Interviewer: What is the starting design, and how does it sit?

Designer: It is a nanobody modelled against a peptidase S24/S26A/S26B/S26C domain-containing protein from a Legionellales bacterium. Every structure and outcome here is computed, with nothing measured.

Interviewer: I have the target as: MSDSVNEVPFLALIGNSTVNSAIEYVETSVDVSDNAFAVKAENDAFEPVISKDCTLIVEPNAELKEQSFAVIEHGGKQGIYFVKQNDAQEYIVTSNFVDNQYSKLMDESTIKGMVVQVKRLLDQ

And the starting binder as: QVQLVESGGGSVQAGGSLRLSCAASGSTSGILLSGWFRQAPGKEREGVAALVTLSGNTYYANSVKGRFTVSLDNAKNTVYLQMNSLKPEDTALYYCAAGLYSDDGFLSPEQYDYWGQGTQVTVSA

Backbone model:
Amino acid sequence: MSDSVNEVPFLALIGNSTVNSAIEYVETSVDVSDNAFAVKAENDAFEPVISKDCTLIVEPNAELKEQSFAVIEHGGKQGIYFVKQNDAQEYIVTSNFVDNQYSKLMDESTIKGMVVQVKRLLDQ
Amino acid sequence: QVQLVESGGGSVQAGGSLRLSCAASGSTSGILLSGWFRQAPGKEREGVAALVTLSGNTYYANSVKGRFTVSLDNAKNTVYLQMNSLKPEDTALYYCAAGLYSDDGFLSPEQYDYWGQGTQVTVSA
């Protein structure tokens, strides 16, 4: 039987910063591909669903899915977005639950993956 | 606060089927983990099935794999446990539970923040 626990690397969401630090890894028992990674929720934009400082496990091979979260890259910067479908079955996204302003996915945007797990603590 | 109410329990002959429901109300948008637990007389509470909301992944105790199926209806805020091929050993008080995180250990009670009152399932030989 294959192992049921994986290690995924932590990636920073903000691009182009030079950071001199060791790569940190996170364990997960959710089925993920070799390309999966973890990001930290840096703010409270998606409370109460995602609390600040939670670790998000992201799967690049997961299908885009409404009522879930995606990491999306645009212009070399990555952010966490909540995904819905409108009445026309088009995907729309928001960057926060405070103003709830949704927009269609931008043509230049790249979906880096879907959030498949929210973990409470990383560095205990 | 989240309130969980189970229903669908009852008595059934071995080999039969039941479907349990767990209706969630209150501040349900933060629920990321749903689980079913059971406790038979004289035994410790054990995890039966779990569903990680964002991935859709499901997890089962070995004793129920292939017979039980957990599912979620987001529109109704309701989690189901379909129990097929029931055995007398499945007799227990069944609890639903909800977690605000989806840490590993999905069948462990410590991952769950809210609990229902339980619904009785009795399987006669």
């Amino acid at each position: 039987m294959s192992d049921s626990v994986n290690e995924v690397p932590f990636l920073a969401l903000i691009g182009n910063s030079t950071v001199n630090s060791a790569i940190e890894y996170v364990e997960t028992s959710v089925d993920v591909s070799d390309n999966a990674f973890a990001v930290k929720a840096e703010n409270d934009a998606f409370e109460p669903v995602i609390s600040k400082d939670c670790t998000l496990i992201v799967e690049p091979n997961a299908e885009l899915k409404e009522q879930s979260f995606a990491v999306i890259e645009h212009g070399g910067k990555q952010g966490i977005y909540f995904v819905k479908q409108n009445d026309a079955q088009e995907y729309i996204v928001t960057s926060n639950f405070v103003d709830n302003q949704y927009s269609k996915l931008m043509d230049e945007s790249t979906i880096k993956g879907m959030v498949v797990q929210v973990k409470r603590l990383l560095d205990q | 606060q989240v309130q969980l109410v189970e229903s669908g329990g009852g008595s059934v002959q071995a080999g039969g089927s039941l479907r349990l429901s767990c209706a969630a109300s209150g501040s349900t948008s933060g629920i990321l983990l749903s689980g079913w637990f059971r406790q038979a007389p004289g035994k410790e509470r054990e995890g039966v099935a779990a569903l990680v909301t964002l991935s859709g992944n499901t997890y089962y105790a070995n004793s129920v794999k292939g017979r039980f199926t957990v599912s979620l209806d987001n529109a109704k805020n309701t989690v189901y446990l379909q129990m097929n091929s029931l055995k007398p050993e499945d007799t227990a008080l069944y609890y639903c539970a909800a977690g605000l995180y989806s840490d590993d250990g999905f069948l462990s009670p410590e991952q769950y923040d809210y609990w229902g009152q339980g619904t009785q399932v009795t399987v006669s030989a």

Designer: Numbering runs sequentially along each chain. The binder's CDR3 lies along the target strand around Val118, with salt bridges from Asp103 to target Arg120 and Asp104 to target Lys119. CDR1 reaches target Val49, and CDR2 covers target Val116.

Interviewer: How does Leu54Pro+Tyr101Leu fare? Leu54 touches target Phe69 and Val116, its backbone bonding to target Lys65; Tyr101 rests on target Cys54 and Arg120.

Designer: Predicted affinity decreases sharply, and no reliable pose emerges. Proline's missing backbone NH or the lost aromatic ring could be responsible.

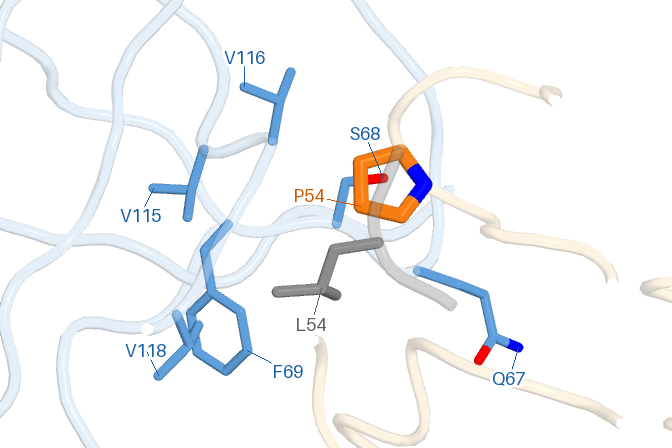
Leu54Pro near target Phe69 and Val116, with the old side chain gray, the new one orange and target residues blue. Each close-up shows one of several predicted models, with close polar atoms joined by dashes; the discussion ignores those that don't recur across predictions.

Interviewer: And Leu100His? Leu100 has no steady contact.

Designer: It is far inferior by the score, with no dependable pose. The contacts don't explain why.

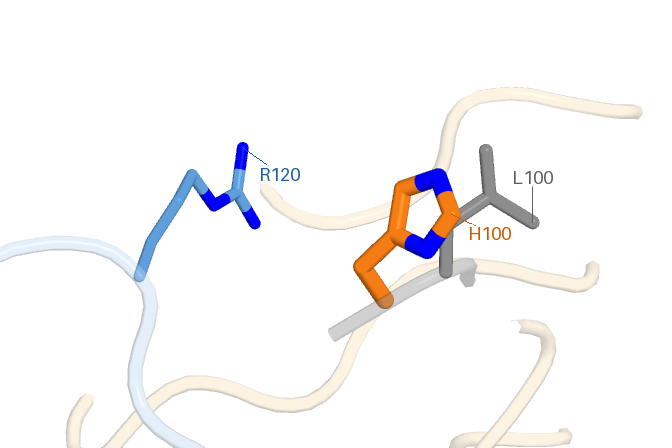
Leu100His overlaid on the earlier pose, near target Arg120.

Interviewer: Take Thr53Ile+Tyr101Glu+Asp103Leu. Thr53 grazes target Lys65, Tyr101 is as before, and Asp103 bonds to target Arg120.

Designer: The mutant is predicted to be very harmful, and its placement is uncertain. Leucine cannot form a salt bridge, which may contribute.

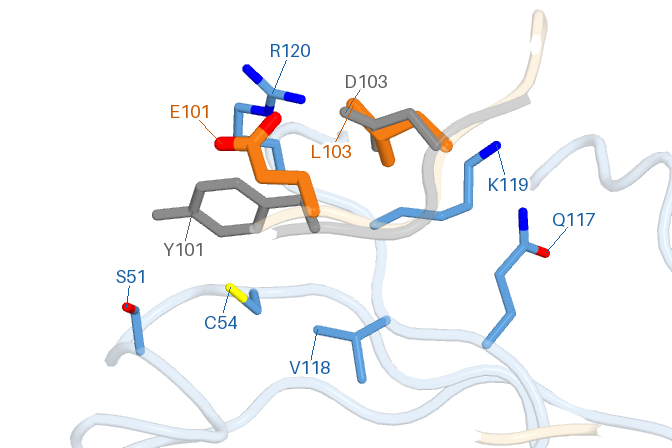
Asp103Leu and Tyr101Glu overlaid on the earlier pose, near target Cys54 and Arg120.

Interviewer: What about Thr53Tyr alone, at that faint contact with target Lys65?

Designer: It is predicted to be harmless, but no gain, so the starting design stays. The ring finds no steady partner.

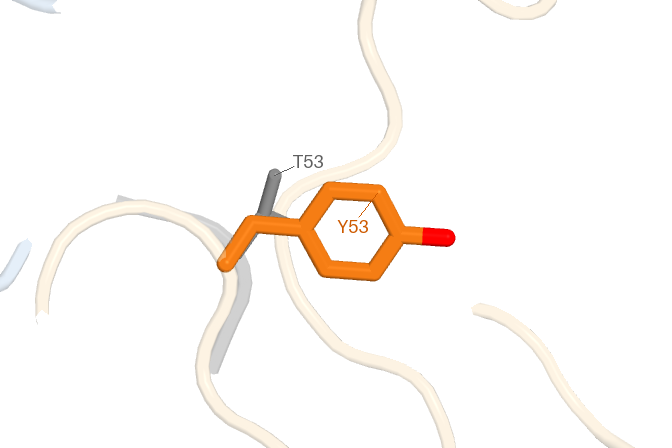
Thr53Tyr, with no target residue close enough to draw.

Interviewer: And Ser29Phe+Gly30Leu+Thr53Tyr? The binder's Ser29 and Gly30 only brush target Pro48 and Val49.

Designer: Predicted affinity increases, and this becomes the working design. Phe29 and Leu30 both meet target Val49, Leu30 also covers target Pro48, and Asp103 gains a bond to the backbone of target Leu121. Since Tyr53 alone was neutral, the larger CDR1 side chains probably help by covering a nonpolar patch.

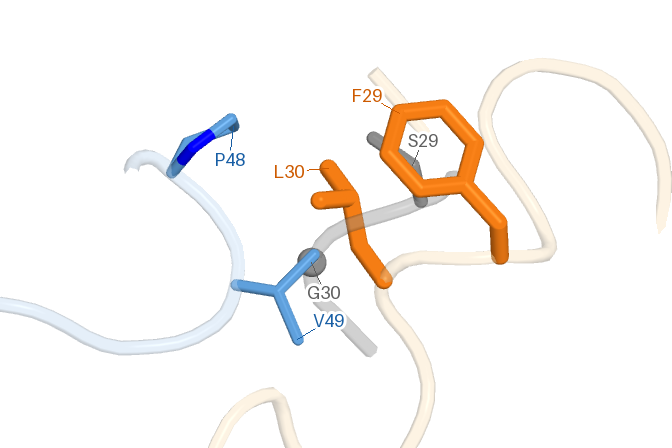
Gly30Leu and Ser29Phe beside target Pro48 and Val49.

Interviewer: From there, Phe29Ser+Asp103Ala+Gly105Asn? Phe29 sits on target Val49, Asp103 holds target Arg120 and Leu121, and Gly105 has no regular partner.

Designer: Predicted affinity decreases steeply, leaving no trustworthy pose. Both a ring and a charge disappear, so the cause can't be isolated.

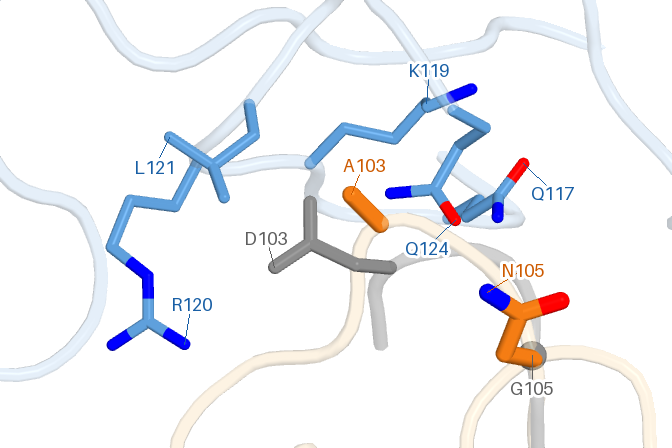
Asp103Ala and Gly105Asn overlaid on the earlier pose, near target Lys119 and Arg120.

Interviewer: How about Leu32Phe+Phe106Ala? Leu32 touches target Val118, and Phe106 touches target Val30.

Designer: That mutant is far inferior by the score and has no convincing pose. Phenylalanine may crowd its site, or alanine may leave a gap.

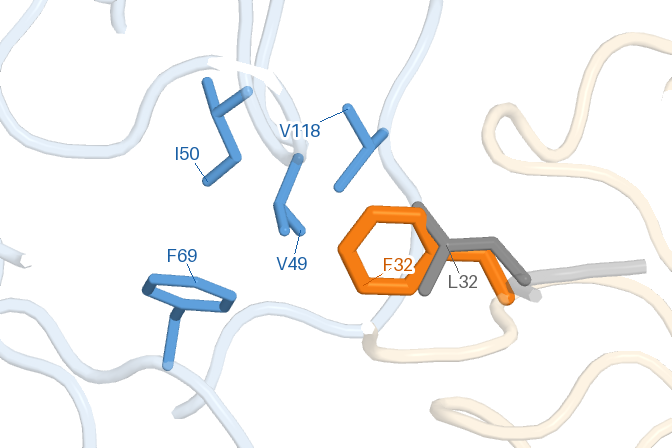
Leu32Phe near target Val49, Phe69 and Val118.

Interviewer: Consider Leu54Ala+Ser55Asn+Asp104Pro. Leu54 and Ser55 share target Val116, while Asp104 bonds to target Ser29, Gln117 and Lys119.

Designer: Together they are predicted to be very harmful, with the pose unresolved. Reduced packing and the loss of aspartate's bonds are both plausible causes.

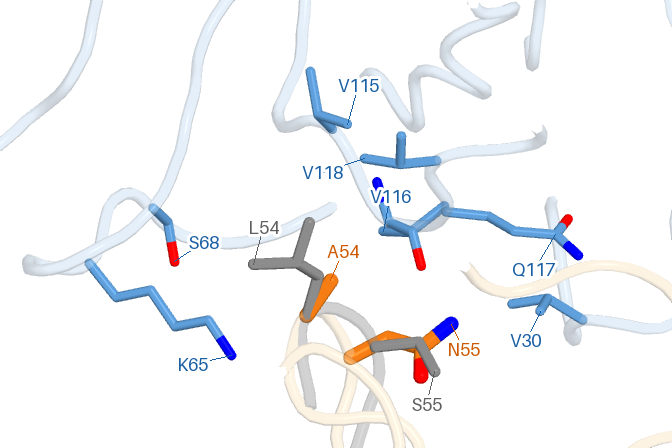
Leu54Ala and Ser55Asn overlaid on the earlier pose, near target Val115 and Val116.

Interviewer: What does Leu100His do on this working design, where Leu100 skims target Val49?

Designer: Predicted affinity decreases greatly. His100 grazes target Pro48 and Val49, and Phe29 gains target Phe82 and Phe97. However, Asp103 loses target Lys119 and Leu121, and Asp104 loses target Thr28, suggesting a less settled CDR3.

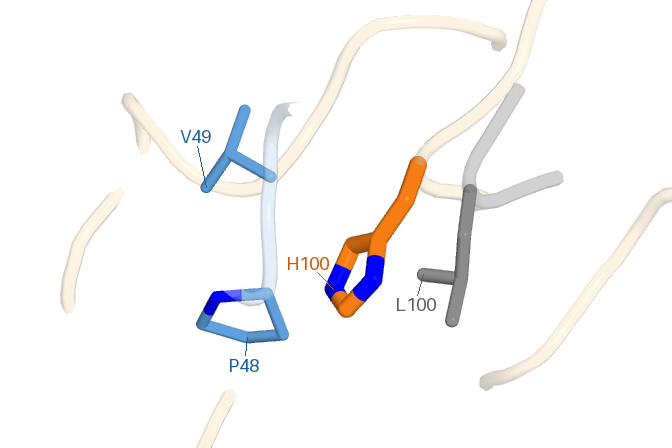
Leu100His beside target Pro48 and Val49.

Interviewer: And Ser34Thr+Gly99Ser? Neither old residue steadily touches the target.

Designer: The pair is superior by the score and is carried forward. Neither new residue makes steady contact, so they may act by shaping the loops. Tyr53 now bonds to the backbone of target Gln67, and Ser55 reaches target Val30. Leu30 leaves target Pro48, and Asp103's salt bridge drops out.

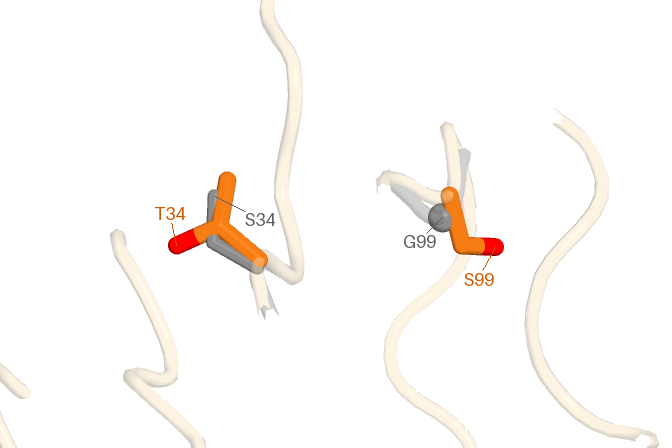
Ser34Thr and Gly99Ser, with no target residue close enough to draw.

Interviewer: What of Leu30Ile+Tyr53Trp? Leu30 now lies against target Phe69 and Phe82, and Tyr53 against target Gln67.

Designer: Predicted affinity decreases sharply. Ile30 keeps those contacts and adds target Val49 and Phe97, but Trp53 gives up Gln67, its backbone bonding to target Lys65 instead. Losing tyrosine's hydroxyl may matter, as may isoleucine's shape.

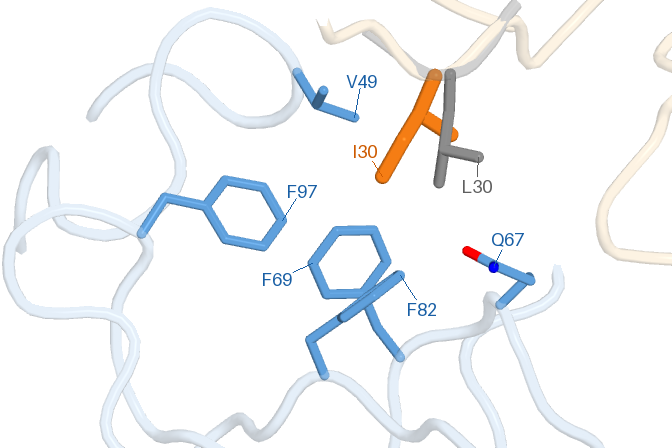
Leu30Ile among target Val49, Phe69, Phe82 and Phe97.

Interviewer: And Phe29Ser+Leu30Ile, with Phe29 on target Pro48 and Leu30 on those same rings?

Designer: It is predicted to be strongly harmful. The binder's Ser29 hardly reaches target Val49, Ile30 shifts to target Pro48, and Tyr53 loses target Gln67. Asp103 regains its salt bridge, but that apparently cannot replace the nonpolar packing.

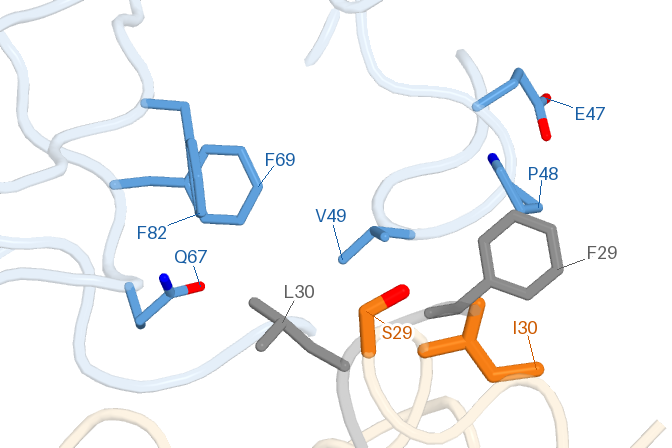
Leu30Ile and Phe29Ser near target Pro48, Val49 and Phe82.

Interviewer: How does Leu100His fare alongside Thr34 and Ser99? Here Leu100 has no steady partner.

Designer: Predicted affinity increases, making this the working design. His100 only brushes target Val49, but Phe29 moves from target Pro48 onto Phe82 and Phe97, and Asp103's salt bridge returns. Phe29 also reached those rings in the previous His100 mutant, so the difference may be that Thr34 and Ser99 let CDR3 accommodate histidine.

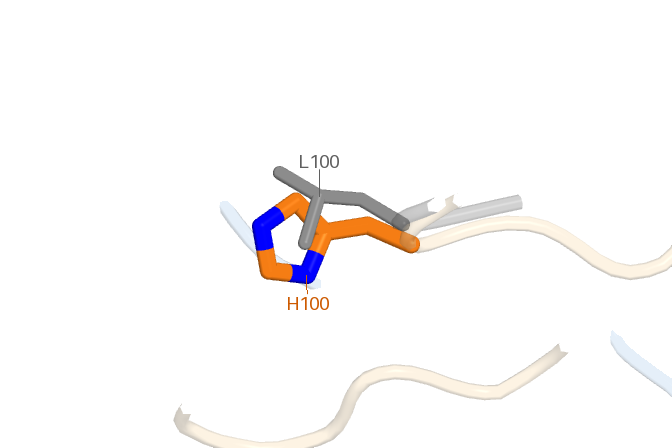
Leu100His, with no target residue close enough to draw.

Interviewer: Take Leu30Gln+Tyr53Asn+Leu54Asn. Leu30 contacts target Val49, Phe69 and Phe82; Tyr53 bonds to target Gln67; Leu54 covers target Ser68, Val115 and Val116.

Designer: This is far inferior by the score, without a credible pose. Polar amides probably suit these largely nonpolar surfaces poorly.

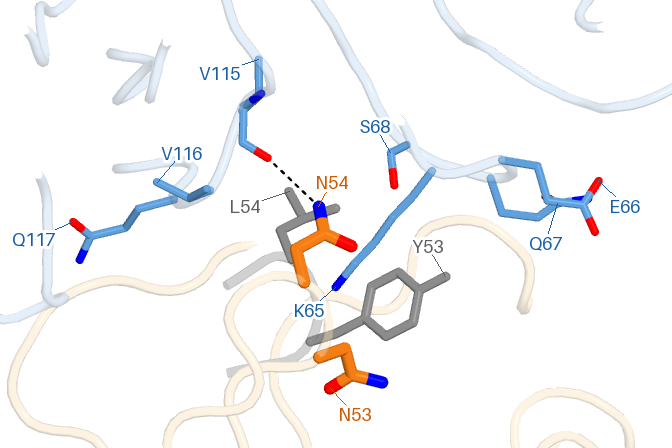
Leu54Asn and Tyr53Asn near target Gln67, Val115 and Val116.

Interviewer: And Leu30Ile+Ser55His+Tyr101His? Leu30 is as before, Ser55 touches target Val30 and Val116, and Tyr101 bonds to target Ser51 while resting on Cys54, Val118 and Arg120.

Designer: Predicted affinity decreases greatly. His55 adds a backbone bond with target Asp31, but Ile30 loses target Phe69. His101 bonds to the backbone of target Val49 and keeps only Arg120 of its former partners, perhaps because its ring is smaller. No single edit can be blamed.

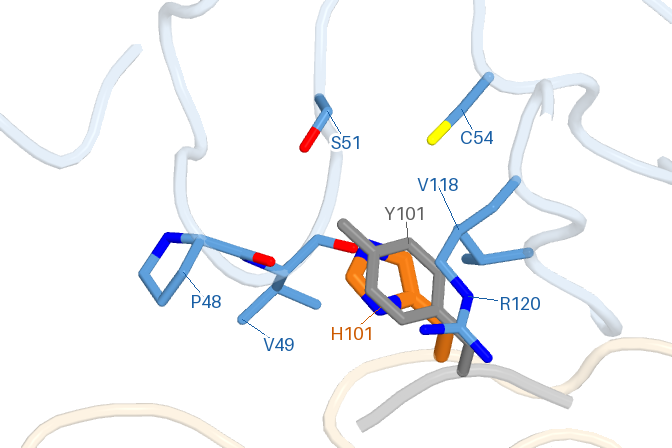
Tyr101His near target Val49, Ser51, Cys54 and Arg120.

Interviewer: What about Leu54Ile alone? Leu54 has that same packing, plus its backbone bond to target Lys65.

Designer: It is predicted to be very harmful. Ile54 keeps the packing but loses the bond, and Tyr53 loses its bond to target Gln67. Branching next to the backbone probably distorts CDR2.

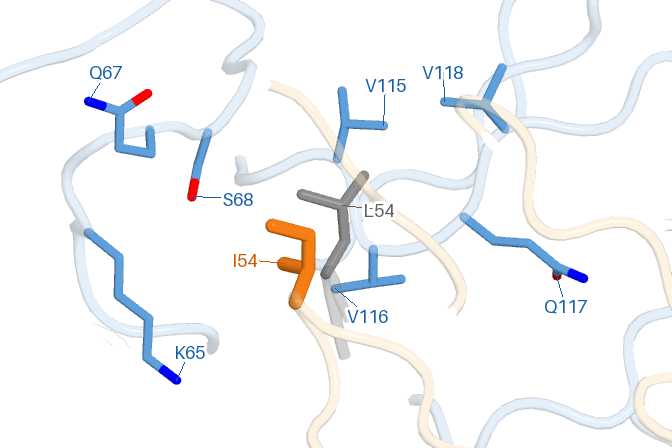
Leu54Ile near target Lys65, Ser68, Val115 and Val116.

Interviewer: And Ser102His? Ser102's backbone bonds to target Gln117 and Val118, and its hydroxyl to Val118's backbone.

Designer: By the score, it is far inferior. His102 loses those bonds and merely skims the strand, while Leu54's backbone bond also goes. The ring is probably too bulky for so close an approach.

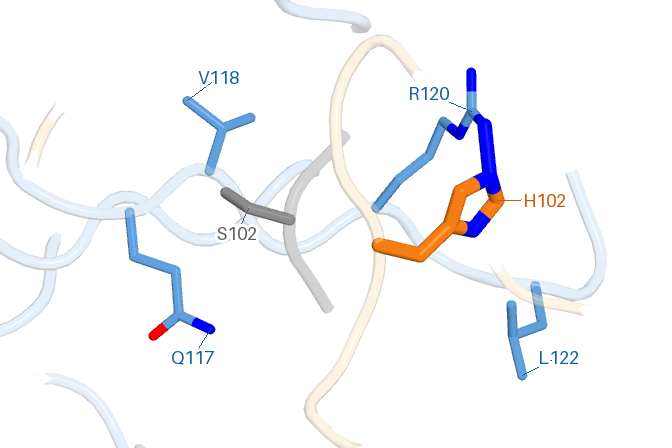
Ser102His near target Gln117, Val118 and Arg120.

Interviewer: How about Ser99Tyr, where Ser99 just grazes target Arg120?

Designer: Predicted affinity decreases, so the working design stays. Tyr99 bonds to target Arg120, but the binder's Asp113 loses its salt bridge there, and Phe29 loses target Phe82. Tyrosine may be displacing a better partner.

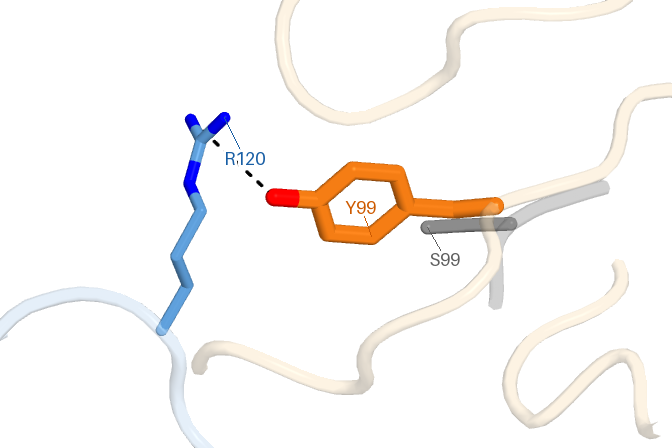
Ser99Tyr beside target Arg120.

Interviewer: Which design is best overall?

Designer: The one carrying Ser29Phe+Gly30Leu+Ser34Thr+Thr53Tyr+Gly99Ser+Leu100His. It is far superior to the start by the score, with a confidently predicted interface.

Its sequence is: QVQLVESGGGSVQAGGSLRLSCAASGSTFLILLTGWFRQAPGKEREGVAALVYLSGNTYYANSVKGRFTVSLDNAKNTVYLQMNSLKPEDTALYYCAASHYSDDGFLSPEQYDYWGQGTQVTVSA

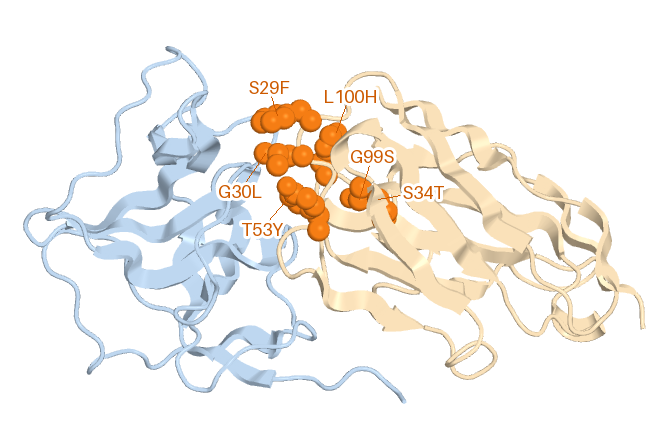
The whole final complex, with the target pale blue, the binder pale orange and side chains that differ from the start as orange spheres.

Interviewer: What does this target want from a binder?

Designer: The predictions favor large nonpolar side chains, Phe29 and Leu30, on the patch around target Val49, Phe69 and Phe82, with Leu32 on target Val118. In CDR2, they favor Tyr53 reaching target Gln67, and leucine rather than isoleucine at 54, over target Val115 and Val116.

In CDR3, they favor aromatic Tyr101, a small Ser102 bonded to the target strand, and acidic Asp103, Asp104 and Asp113 facing target Lys119 and Arg120. Much of that rests on contacts and combined edits rather than isolated ones. His100 is favored only with Thr34 and Ser99 present. The predictions argue against bulky rings at 99 or 102, polar replacements on the nonpolar patches, and edits that disturb the backbone hydrogen bonds.